# Designing a minibinder against a Pseudomonas DUF4123 protein

The target is a DUF4123 domain-containing protein from Pseudomonas, possibly just one domain of it. Its site consists of strands with backbone available for hydrogen bonding, flanked by loops and largely hydrophobic helix surfaces.

Target sequence: MLLEAAPGSHLHRAWSQGDAGLEHAVWLATDLPSDRLFNSLQRRLRILSPDGREFWLRLADARPLHMAWQAQCQWPQGFWYGITEVWLPTPNGPLPAWSNSAPELDCTAAIQGLNAQITLDWSLLEALAHDKDSTQEIAV

The starting minibinder has 81 residues: SNKERNFGAVFVEPKDPELVLKLAIENVKEMLEKGLPVNIGIFDPKTGKMYIIQAPGNADYEVVKKEVAKIFKMVFMPDLQ

Modelled complex:
């Protein structure tokens, strides 16, 4: 579920404090209109391994993302289209896990629909797979 | 470190659906009270569809609340429908 929130709103503060229901929620800083952001994120929920297998990517769960950050993994250029920062909750407050210097770059094409278009490298996939629920294979 | 402005979207998997729905409805109320638009995306992993709920900042709270609750329950609480 994606919820647009104003800065300093109750939802923003509740997330930053790790309140119940938000312990593993991700904060996405964006300069896109929300309809553009949500449509773009739909194209990122299904991804490819280098051998062409499809997986669900659990972008709404900070736990596998934290594993990728700890492993210093790199996302493909244009993966974080319209997103300037990705923040993950920690016991010590919000972590700025990734900054995107080129949020205008989109590595997907809208005409491909919801088909997987982005190949993630094995190092990133392996880091995300430390939580086995986050890297489920999808049969074509 | 100095706090940077963090605004945009909360992306959450509703492991406690009743609690997350409550947080969503409270956020709808706050946005509309401030005259800010409501923007919500609800992803259904069973069908691969995302439902997009948008309302202008002058929208009726009770109308938006009902739409959010309807779609959220359909996707995340189907056994209670």
């Amino acid at each position: 579920m994606l919820l647009e929130a104003a800065p300093g709103s109750h939802l923003h503060r509740a997330w930053s404090q790790g309140d119940a229901g938000l312990e593993h929620a991700v904060w996405l800083a964006t300069d896109l209109p929300s309809d553009r952001l949500f449509n773009s994120l739909q194209r990122r929920l299904r991804i490819l391994s280098p051998d062409g297998r499809e997986f669900w990517l659990r972008l709404a769960d900070a736990r596998p993302l934290h594993m990728a950050w700890q492993a210093q993994c790199q996302w493909p250029q244009g993966f974080w289209y319209g997103i300037t920062e990705v923040w993950l909750p920690t016991p010590n407050g919000p972590l700025p896990a990734w900054s995107n210097s080129a949020p205008e770059l989109d590595c997907t094409a809208a005409i491909q629909g919801l088909n997987a278009q982005i190949t993630l490298d094995w190092s990133l996939l392996e880091a995300l797979a430390h939580d086995k629920d986050s890297t489920q294979e999808i049969a074509v | 470190s100095n706090k940077e402005r963090n605004f945009g979207a909360v992306f959450v998997e509703p492991k406690d659906p009743e609690l997350v729905l409550k947080l969503a409805i409270e956020n709808v109320k706050e946005m509309l009270e401030k005259g800010l638009p409501v923007n919500i995306g609800i992803f259904d992993p069973k069908t691969g569809k995302m439902y997009i709920i948008q309302a202008p900042g002058n929208a009726d709270y009770e109308v938006v609340k009902k739409e959010v609750a309807k779609i959220f329950k359909m996707v995340f609480m189907p056994d209670l429908q």

All structures here are computed, as is the direction of every change in binding, and none has been checked by experiment. Each mutant is made from the baseline, the best design so far, and compared with it. Mutated positions belong to the binder, and the residues they contact belong to the target.

## The paired strands and their surroundings

The first mutant changes L to Q at position 19, N to Q at position 39 and F to W at position 76. L19 rests on target A20 and G21, N39 hydrogen-bonds to E4 through both backbone and side chain, and F76 grazes M1. Predicted affinity decreases. Q39 reaches F38 but loses the side-chain bond to E4, a plausible cost, though the other mutations may contribute.

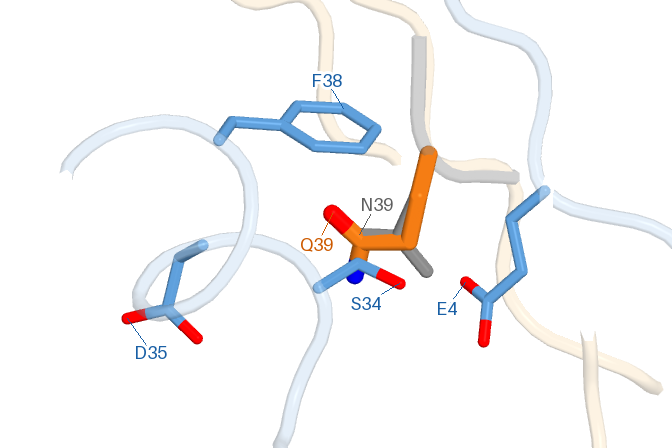
N to Q at position 39, with the old side chain gray, the new one orange, and target E4, S34, D35 and F38 blue. Throughout, dashed lines are the polar contacts of just the one model drawn; the text goes by what most predictions agree on, which may be fewer bonds.

Next come N to D at position 39, the partner of target E4, and F to L at position 76, near M1. This mutant is predicted to bind far worse. D39 keeps the backbone bond but sets a negative charge beside E4, so repulsion is a likely cause.

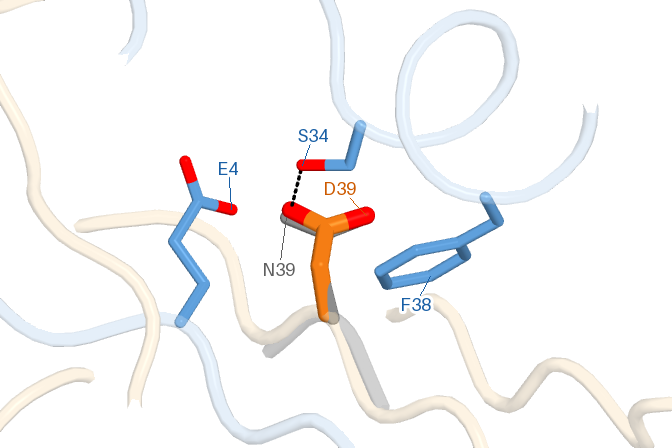
N to D at position 39, beside target E4, S34 and F38.

In the binder's first strand, a mutant combines F to L at position 7, V to D at position 10 and F to I at position 11. F7 touches target A6 and P7, V10 touches L11 and W27, and F11 lies among M1, L2, L28, L59 and A60. Predicted binding is greatly reduced. The pose shifts and the strand slips in register, each residue taking its neighbour's partners. D10 lands against L2 and A60, probably a poor environment for a charge.

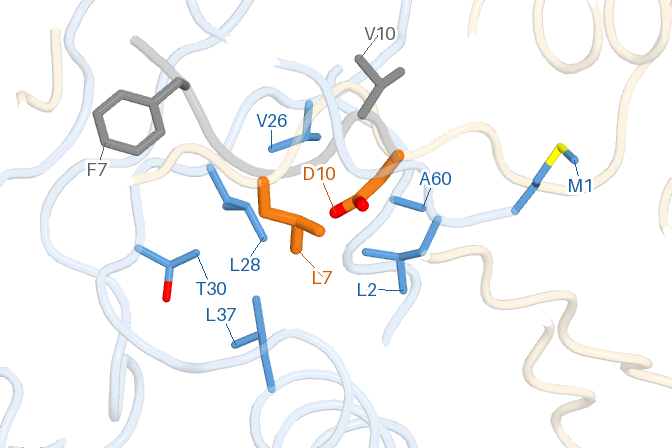
F to L at position 7 and V to D at position 10, with the old binder overlaid on the new pose near target L2, V26, L28 and A60.

Another mutant changes F to M at position 11, in that hydrophobic pocket, and P to K at position 45, which brushes target W56. Predicted affinity increases, and both mutations enter the baseline. M11 retains the backbone bond to V26 and now packs against it too, while K45 has no lasting contact. Flexible methionine may fit the pocket more easily than a rigid ring.

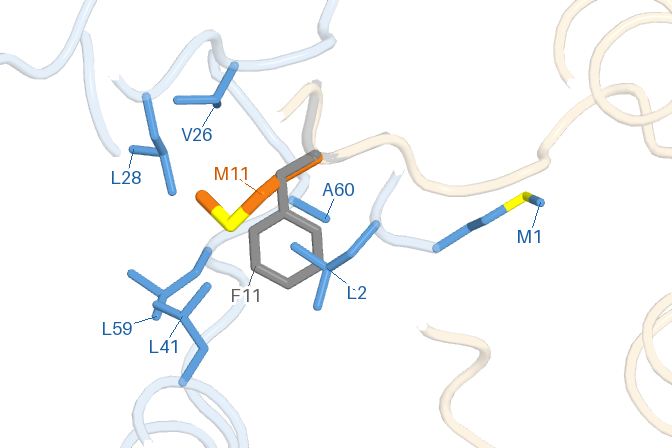
F to M at position 11, among target L2, V26, L28, L59 and A60.

Now consider V to Q at position 12, N to M at position 27 and F to H at position 72. V12 pairs with the backbone of target M1 and touches A25, N27 bonds to the E4 backbone and touches L11, and F72 covers M1. The result is expected to be a much weaker binder. Q12 adds a bond to A25, but M27 trades its old contacts for L3. The lost bond and greater polarity around M1 could both matter.

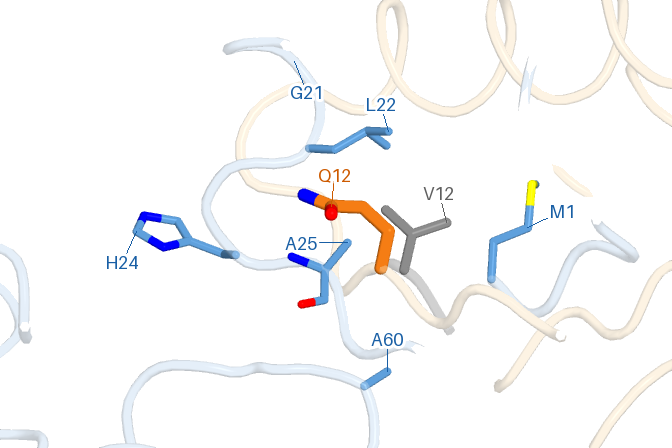
V to Q at position 12, near target M1, L22 and A25.

The following mutant pairs A to V at position 9 with V to P at position 12. The old residues make backbone bonds to target L28 and M1, respectively. Predicted affinity decreases sharply. The pose shifts, with V9 pairing with L3 and P12 moving to H24, A60 and D61. Proline lacks a backbone NH, which probably disrupts the original pairing.

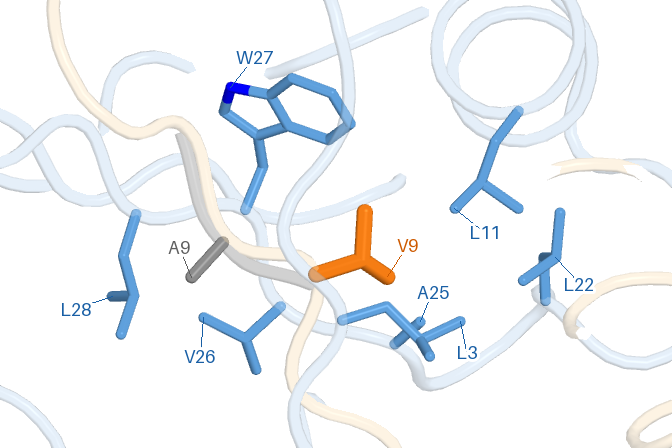
A to V at position 9, with target L3, L11, W27 and L28.

## The strand glycines and the charged rim

Take G to R at position 8, F to Y at position 43 and Q to Y at position 54. G8 bonds to the backbone of target A5, F43 lies against L45 and W56, and Q54 skims D35. Predicted binding is essentially unchanged, so the baseline stays. R8 and Y43 preserve the old contacts and Y54 finds no steady partner, suggesting that the added atoms do little.

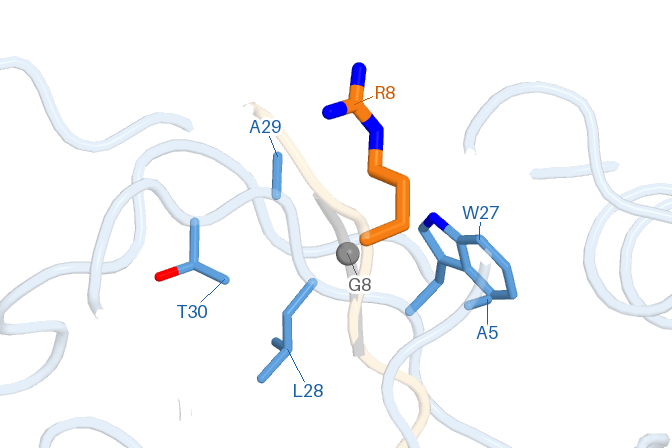
G to R at position 8, near target A5, W27 and A29.

A related mutant has G to K at position 8 and G to I at position 41, where the glycines pair with target A5 and L2. It is predicted to bind worse. K8 adds contacts with L28 and T30, and I41 packs against L2 and F38, but binder A24 leaves target M1 and L3. Isoleucine may be too bulky here, although the contacts alone do not settle this.

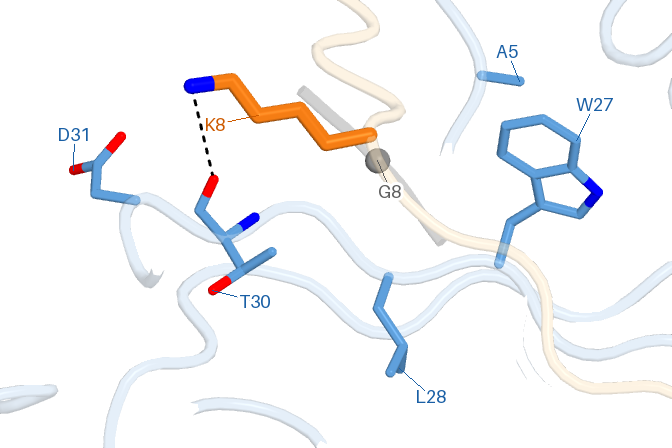
G to K at position 8, near target A5, L28 and T30.

E to R at position 13 comes with G to V at position 41. In this baseline E13 only grazes target A60, while G41 pairs with L2. Predicted binding is strongly reduced. R13 forms a salt bridge with D61 but also approaches R58 and R63, and V41 meets L2 and F38. Charge repulsion and crowding by the branched valine are both plausible.

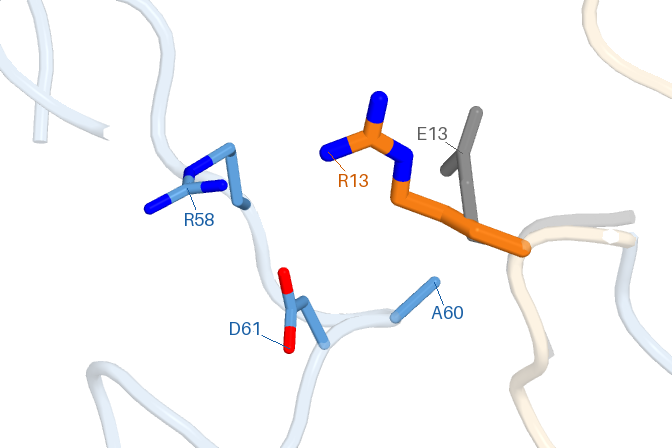
E to R at position 13, with target R58, A60 and D61.

At the rim, a mutant carries L to R at position 19 and K to S at position 49. L19 contacts target A20 and G21, whereas K49 has no regular partner. Predicted affinity stays about level, and neither mutation is kept. R19 retains the packing and adds a salt bridge to target D19, perhaps worth little because water competes for such charges.

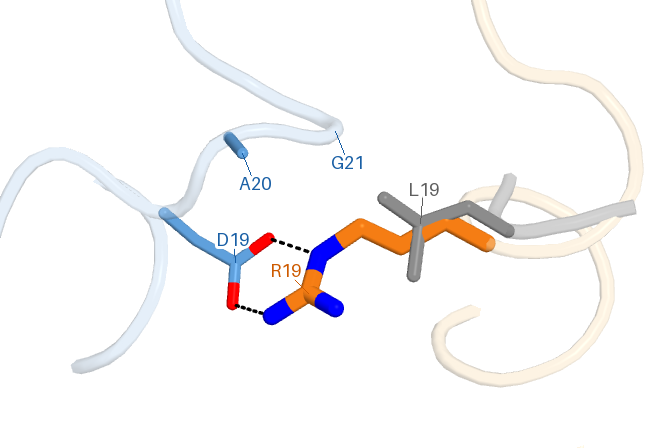
L to R at position 19, beside target D19, A20 and G21.

## The hydrophobic faces beside the strands

The next mutations are F to W at position 7 and V to F at position 12. F7 currently touches target E4 and pairs with T30, while V12 pairs with M1 and touches A25. A far weaker binder is expected. Yet both backbone bonds survive, W7 adds A6, and F12 spreads over M1, L3, L22 and A25. These contacts do not explain the loss.

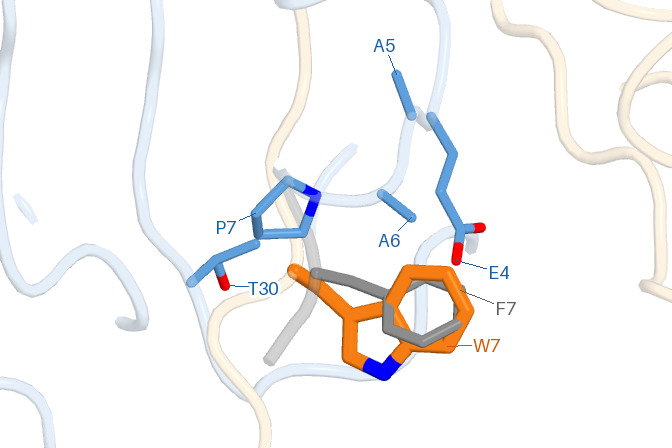
F to W at position 7, near target E4, A6 and T30.

Another pairing is V to L at position 10 with G to A at position 41. V10 sits against target L11 and W27, and G41 offers only its backbone to L2. This mutant is predicted to bind better and becomes the baseline. L10 extends to W15 and A25, and A41 touches F38. Either modest enlargement may fill spare space, with alanine perhaps fitting where valine and isoleucine crowd.

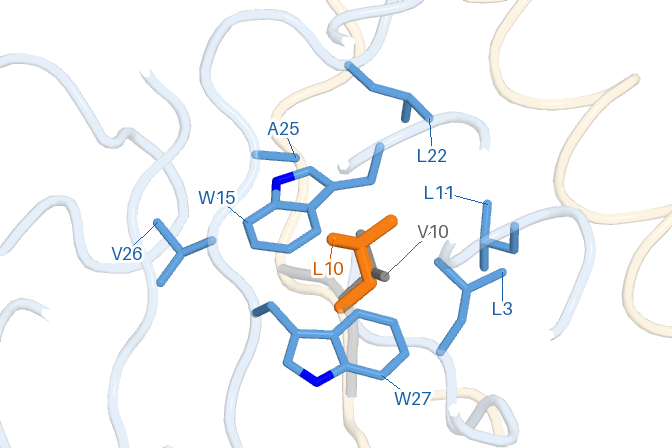
V to L at position 10, among target L11, W15, A25 and W27.

On this baseline come G to Y at position 8, which pairs with target A5, and F to L at position 43, which contacts L45, W56 and L114. Predicted binding hardly changes, and the baseline stands. Y8 gains P7, W27 and A29, while L43 gives up L114. The effects may cancel, or both may be small.

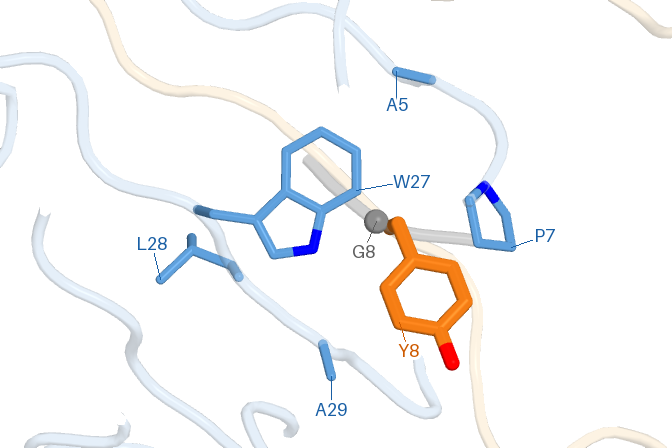
G to Y at position 8, with target A5, P7, W27 and A29.

A further mutant combines L to Y at position 23, I to L at position 40 and I to T at position 42. L23 touches target L22, and both isoleucines lie against M1. Predicted affinity decreases. Y23 adds L11 and a bond to the A20 backbone, but L40 moves to L3 and T42 scarcely reaches M1. Thinner hydrophobic cover over M1 is a likely cost.

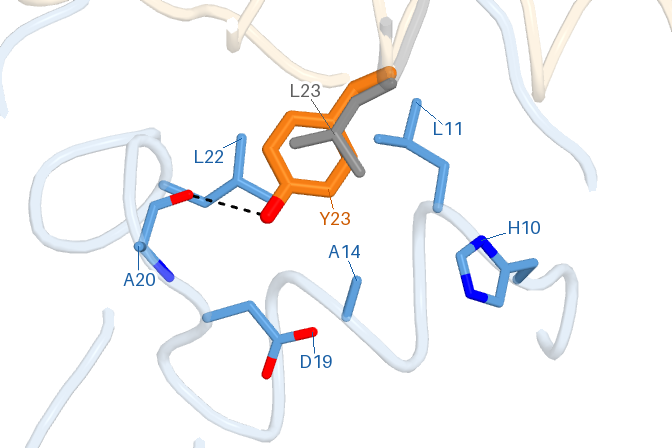
L to Y at position 23, near target L11, A20 and L22.

L to F at position 23 is then tried with F to V at position 43. The old leucine meets target L22, and the old phenylalanine meets L45, W56 and L114. The mutant is predicted to bind about equally well and is not carried forward. F23 adds L11 and A14, possibly offsetting the smaller reach of V43, which keeps only L45.

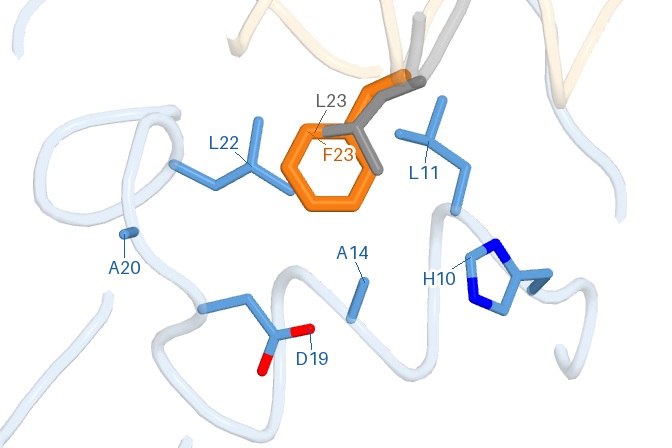
L to F at position 23, near target L11, A14 and L22.

Back in the first strand, a mutant changes N to K at position 6, G to F at position 8 and A to L at position 9. N6 touches target P7, G8 pairs with A5, and A9 pairs with L28 and touches L2. Predicted binding is improved, and all three mutations are kept. The strand changes register: K6 pairs with T30, F8 pairs with L28 and reaches L2, L37 and F38, and L9 takes over the pocket that binder L10 held. Binder R5 also gains a salt bridge to target E85. Unlike the earlier slips, this one may succeed because it supplies suitable hydrophobic side chains while preserving backbone pairing, though no single mutation can be credited.

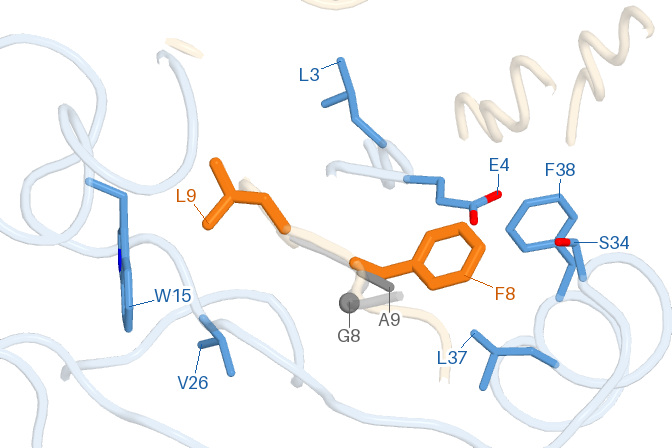
G to F at position 8 and A to L at position 9, with target L3, W15, L37 and F38.

## The whole interface

This mutant is the best design overall and is predicted to bind far better than the start. Its new residues are K6, F8, L9, L10, M11, A41 and K45.

Final sequence: SNKERKFFLLMVEPKDPELVLKLAIENVKEMLEKGLPVNIAIFDKKTGKMYIIQAPGNADYEVVKKEVAKIFKMVFMPDLQ

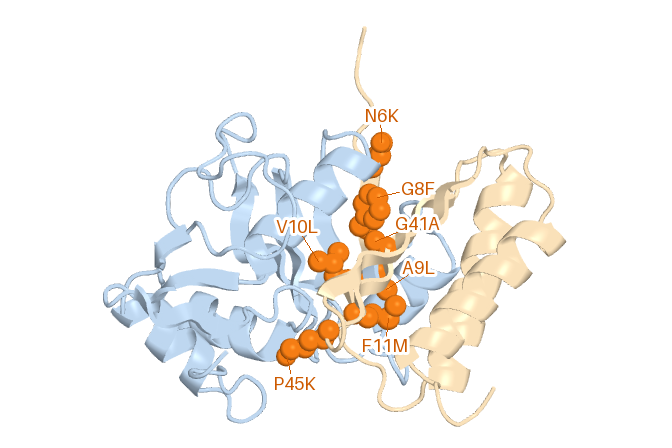
The final complex, with the target pale blue, the binder pale orange, and side chains that differ from the start as orange spheres.

The predictions favor a binder whose strands, at positions 6 to 11 and 39 to 41, pair with the target's backbone and carry well-sized hydrophobic side chains. In the final register, that means an aromatic ring at 8 toward target L37 and F38, leucine at 9 toward L11, W15 and W27, leucine at 10 toward L2, L28 and A60, and methionine at 11 beside A25. They also favor a small residue at 41, valine at 12, asparagines at 27 and 39 to bond with target E4, and hydrophobic residues at 40, 42 and 72 around target M1. Position 43 appears tolerant of several hydrophobic or aromatic side chains.

Because the mutations come in groups, these preferences are inferences. With that caution, the predictions argue against charge or proline in and just after the first strand's hydrophobic stretch, an acid beside target E4, arginine near target R58 and R63, branched side chains at binder position 41, and polar replacements around target M1.